A Minibinder for a Deinococcus Receiver Domain

The starting design is a helical minibinder of 71 residues that lays its first and third helices against its target, a response regulator receiver domain-containing protein from Deinococcus. Every structure and binding outcome here is a computational prediction, and none comes from an assay.

Target: MTLDPREFPRHILLVEDNDDDVMLAQRALAERGATQVTAVTRAAQALDYLYRRGEYADRAEDDPALVVLDLSLPDGSGLDVLRQLQNDPRMRHIPVVVLTVSEKDADRSESYAAGASVFLQKPVQYQDFVATMRAIGRFWRDLQFGEEEGS

Starting design: MLDEQFKFFIILRKAIKGGKSAEEVKEYIQEVMPEHLKVIKNPEDREEFIEHAEFRAKALIKKIEKREKKQ

On binder helix 1, F6, F9 and I10 cover a largely hydrophobic patch around target F139. On helix 3, H52, F55 and R56 gather around target Y112. All mutations are in the binder, each made on the best design so far.

Problem: F6L shrinks a ring nestled among target V97, V118, A135, I136 and F139, while K14I changes a lysine with no steady contact. Is predicted binding better, worse or the same?

Solution: Worse than the start. No reliable pose emerges, so the new contacts are unknown, but leucine may fill the patch less completely.

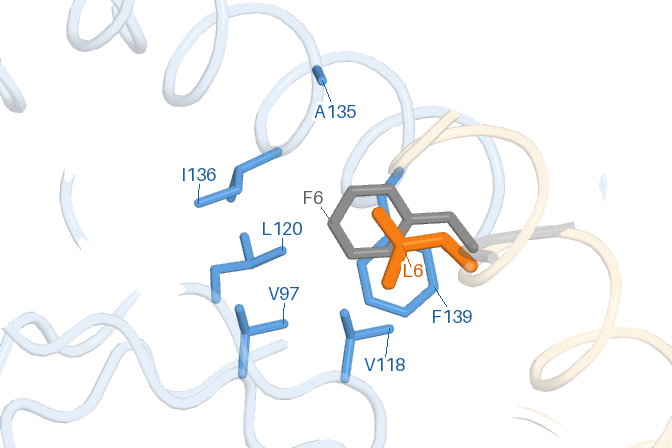
F6L, overlaid on the earlier pose near target V97, I136 and F139, with the old side chain gray, the new one orange and target residues blue. Dashes in these pictures mark polar contacts in a single prediction; the text counts only contacts that most of the models share.

Problem: F6L now comes with K14R, which keeps that lysine's positive charge. Might this design bind more poorly than the start?

Solution: Yes, poorer binding is expected, again with an uncertain pose. Both designs share F6L, making the lost ring the likelier cause.

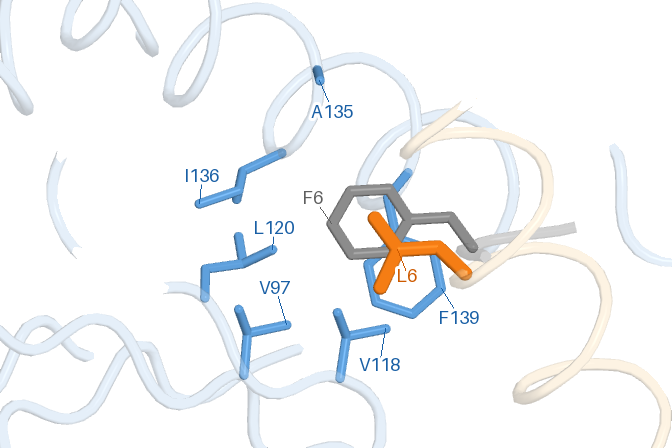
F6L, overlaid on the earlier pose near target V118, A135 and F139.

Problem: I10E replaces a side chain resting on target F139 and D142, and K17Q removes a salt bridge to target E147. What is the expected outcome?

Solution: Binding is likely impaired relative to the start. The binder cannot be placed confidently, though a glutamate beside target D142 could be repelled.

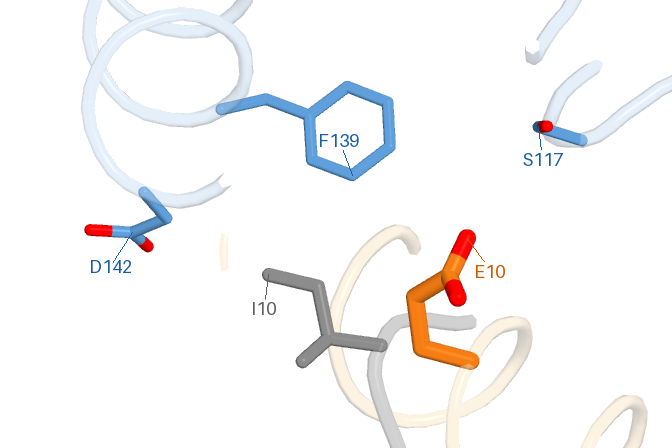
I10E with target S117, F139 and D142.

Problem: E51L removes a salt bridge to target R108. H52R replaces a histidine that touches target R108 and F119 and hydrogen-bonds to Y112. Is predicted binding lower or higher?

Solution: Lower, with no dependable pose. Removing an acid and adding a base beside target R108 plausibly turns attraction into repulsion.

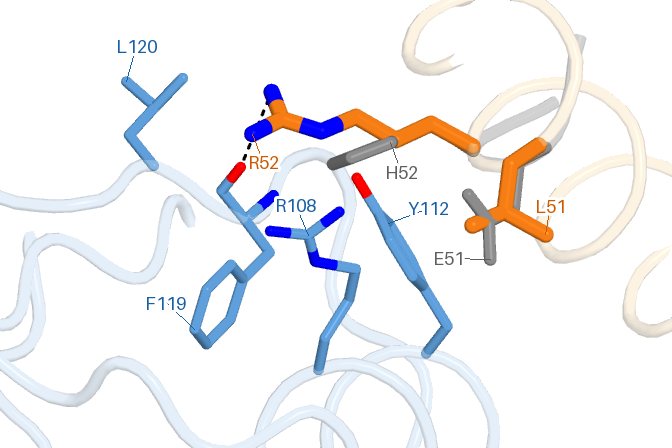
E51L and H52R with target R108, Y112 and F119.

Problem: K63P replaces a lysine hydrogen-bonded to target Q86 and the A114 backbone, and R67Q removes a positive charge near target R92. Should binding be better, worse or the same?

Solution: Worse, by prediction, and the pose is unresolved. Proline may disrupt helix 3, outweighing any relief from repulsion.

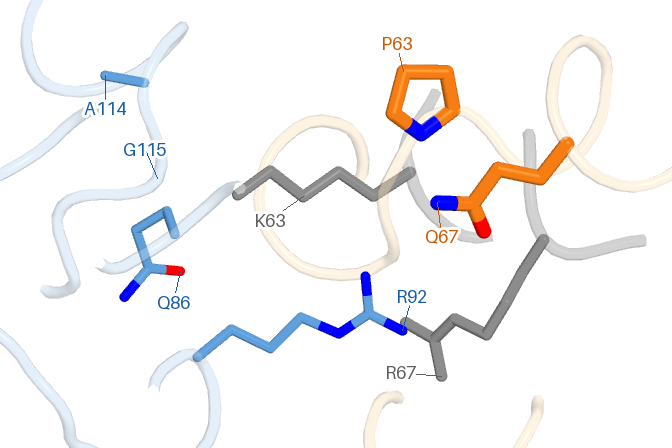
K63P and R67Q, overlaid on the earlier pose near target Q86, R92 and A114.

Problem: I10M alters the contact with target F139 and D142. R13S shortens an arginine that touches target P95, pairs with E147 and hydrogen-bonds to the H93 backbone. Might binding suffer?

Solution: No; predicted binding is similar, and the start is retained. M10 meets target F139 and L143, while S13 has no steady partner. Binder K14 now pairs with target E147, perhaps compensating.

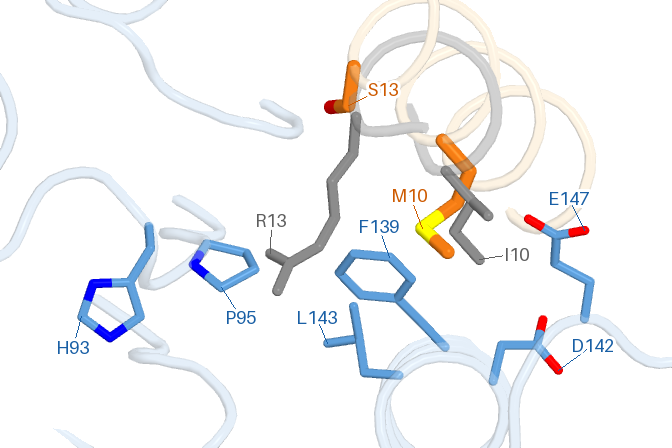
I10M and R13S with target H93, F139, L143 and E147.

Problem: L2R puts a charge where leucine touches target T132 and A135, and R56Y replaces an arginine lying against target Y112. What outcome do you expect?

Solution: Binding is likely impaired. Without a trustworthy pose, contacts cannot tell us which mutation is responsible.

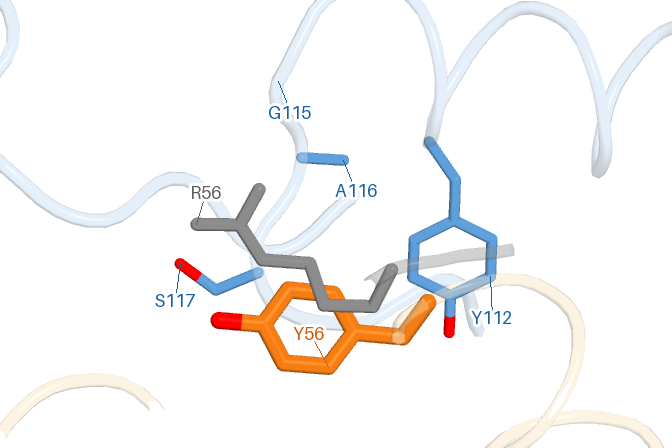
R56Y with target Y112, A116 and S117.

Problem: F6I and I10H change two hydrophobic residues that both touch target F139. Is modelled binding lower or higher?

Solution: Lower, and the binder's placement is uncertain. A smaller residue at 6 and a more polar one at 10 probably suit this oily surface less well.

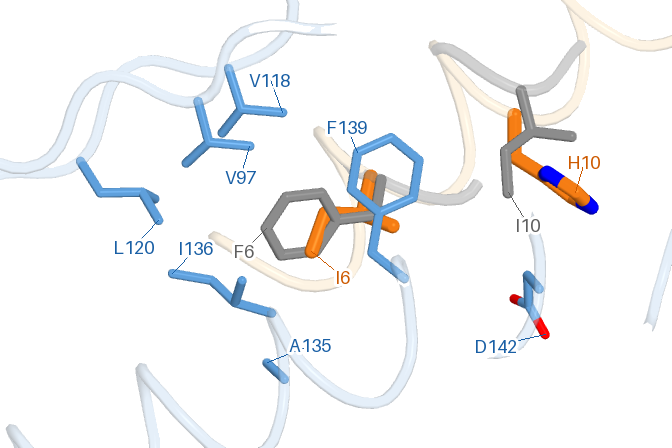
F6I and I10H with target V97, F139 and D142.

Problem: F6Y and F55Y each add a hydroxyl, one in the hydrophobic patch and one beside target S109 and Y112. Is predicted binding better, worse or the same?

Solution: Worse, with no convincing pose. Burying a hydroxyl at position 6 could be costly, although F55Y may contribute.

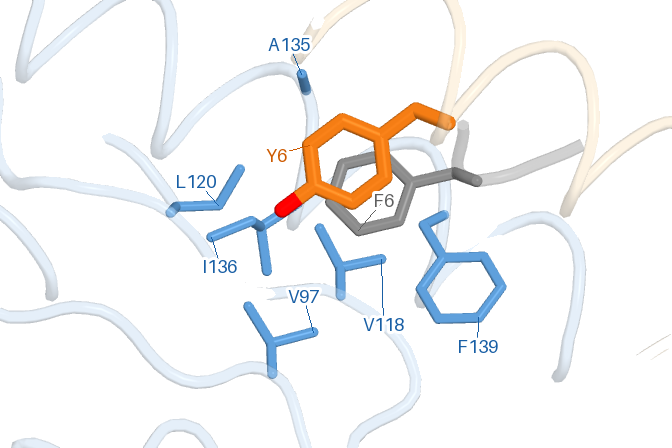
F6Y with target V97, I136 and F139.

Problem: F55L replaces the ring on target S109 and Y112, and K63R replaces the lysine bonded to target Q86 and A114. Might this design bind more poorly?

Solution: No; it is predicted to bind far better and becomes the best design so far. L55 keeps both neighbours and adds target R108, while R63 loses the hydrogen bonds and approaches the like charge of target R92. This suggests that leucine fits better, but neither mutation is tested alone.

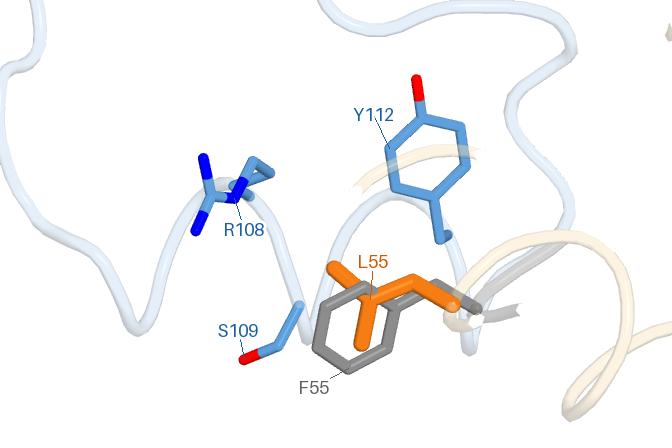
F55L with target R108, S109 and Y112.

Problem: E51W replaces the acid paired with target R108, and L55V shortens the leucine spanning target R108, S109 and Y112. What is expected relative to the best design so far?

Solution: Binding is likely to be greatly impaired. W51 rests on target R108 without a salt bridge, and V55 reaches only target Y112. Binder R13 also loses its bridge to target E147, and binder A59 leaves target A113, suggesting a wider loosening.

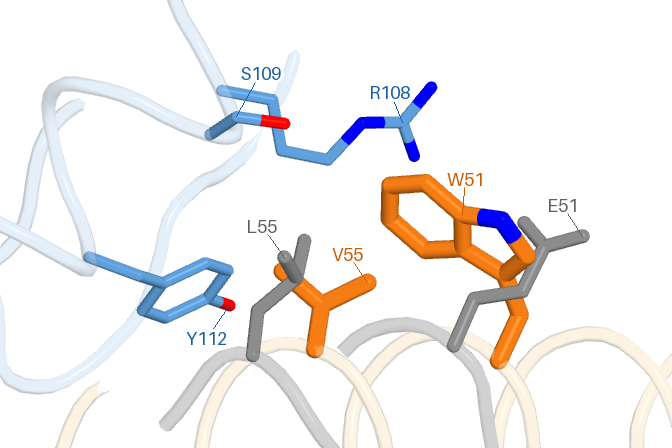
E51W and L55V with target R108, S109 and Y112.

Problem: L2V trims the leucine on target T132 and A135, and Q5L replaces the glutamine on target V118. Is predicted binding lower or higher?

Solution: Higher, so both mutations carry forward. V2 touches target L120 and A135, and L5 gives target V118 a nonpolar partner. Binder F6 gains target L120, and binder H52 adds hydrogen bonds to target R108 and the F119 backbone. Both helices may be seated more snugly.

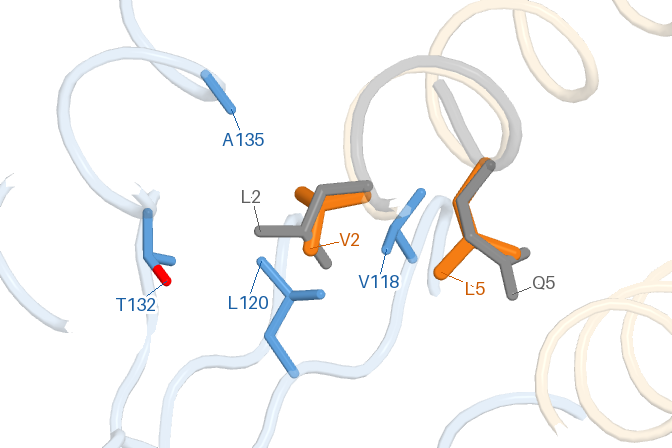
L2V and Q5L with target V118, L120, T132 and A135.

Problem: D3Y removes a salt bridge to target R138, and A59F enlarges the alanine against target A113. Is computed binding better, worse or the same?

Solution: Worse. Y3 hydrogen-bonds to target R138 and D142, and F59 touches target Y112 and A113. These contacts do not explain the decline; the lost charge pair or added bulk might.

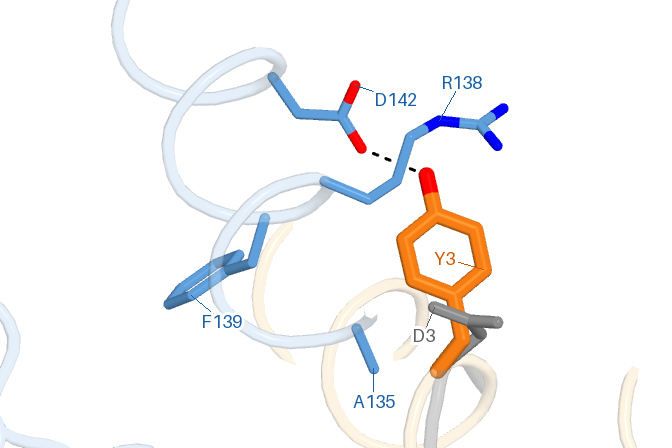
D3Y with target R138 and D142.

Problem: F6G removes the ring from the hydrophobic patch. R56K replaces an arginine that now touches target Y112 and S117 and hydrogen-bonds to the A116 backbone. Might binding weaken?

Solution: Yes, far poorer binding is expected, with no reliable pose. Glycine probably leaves the patch empty and destabilizes helix 1, though R56K may share the blame.

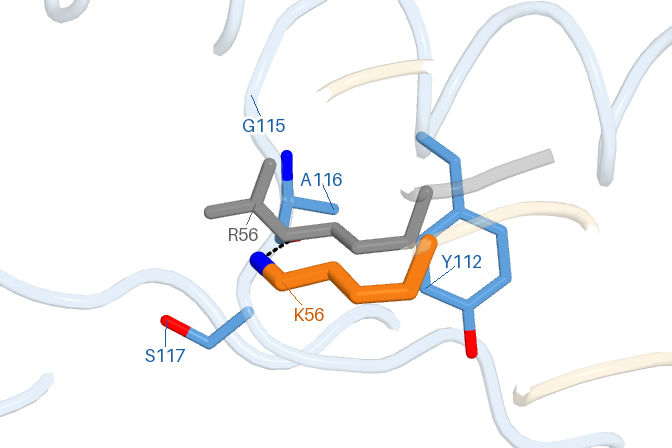
R56K with target Y112, A116 and S117.

Problem: D3K reverses the charge facing target R138, and F9I replaces a ring on target P95, S117 and F139. What is the expected outcome?

Solution: Binding is likely to be severely impaired. K3 has no steady contact, I9 meets target V118 and F139, and binder F6 loses target V97. Charge reversal is a plausible cause, and the branched isoleucine may also shift the helix.

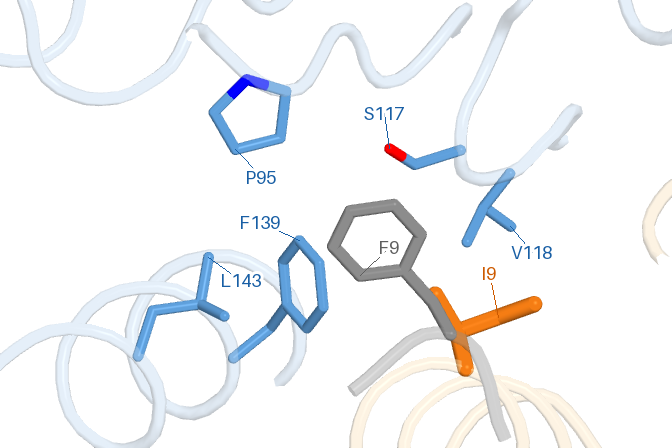
F9I with target P95, V118 and F139.

Problem: F9A removes that same ring, and R56A cuts back the arginine on target Y112, A116 and S117. Is predicted binding lower or higher?

Solution: Higher, and both mutations are kept. A9 still touches target S117 and F139, and A56 still touches target Y112. Binder I10 and R13 both gain target L143, so the smaller side chains may let the helices settle closer.

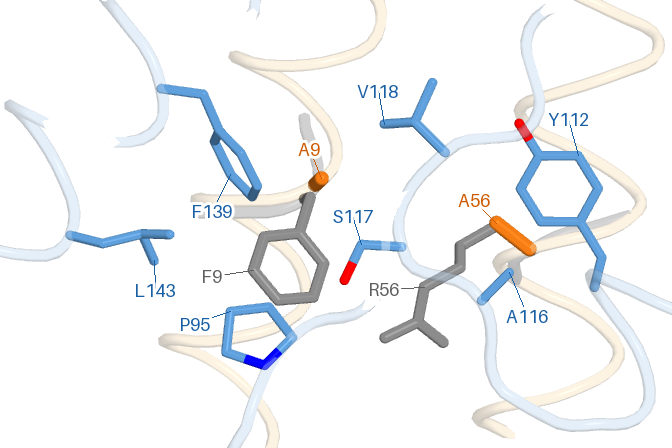
F9A and R56A with target Y112, S117, F139 and L143.

The best design overall carries L2V, Q5L, F9A, F55L, R56A and K63R. It is predicted to bind far better than the start, with a confidently modelled interface.

Final design: MVDELFKFAIILRKAIKGGKSAEEVKEYIQEVMPEHLKVIKNPEDREEFIEHAELAAKALIKRIEKREKKQ

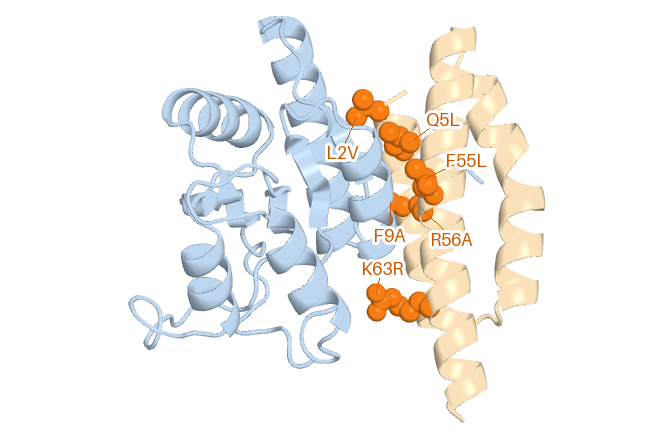
The final complex, with the target pale blue, the binder pale orange and side chains that differ from the start as orange spheres.

On binder helix 1, the predictions favor phenylalanine at 6, set among target V97, V118, L120, A135, I136 and F139. Every design replacing it fares worse, though each carries a second mutation. Around it they favor nonpolar residues at 2, 5 and 10, alanine at 9, and an acid at 3 facing target R138.

On binder helix 3, they favor glutamate at 51 for target R108, a hydrogen-bonding histidine at 52, leucine at 55, and alanines at 56 and 59 against target Y112 and A113. The paired mutations argue against polar groups in the hydrophobic patch, new positive charges beside target R108 or R138, proline within the helix, and aromatic bulk at 51, 56 or 59.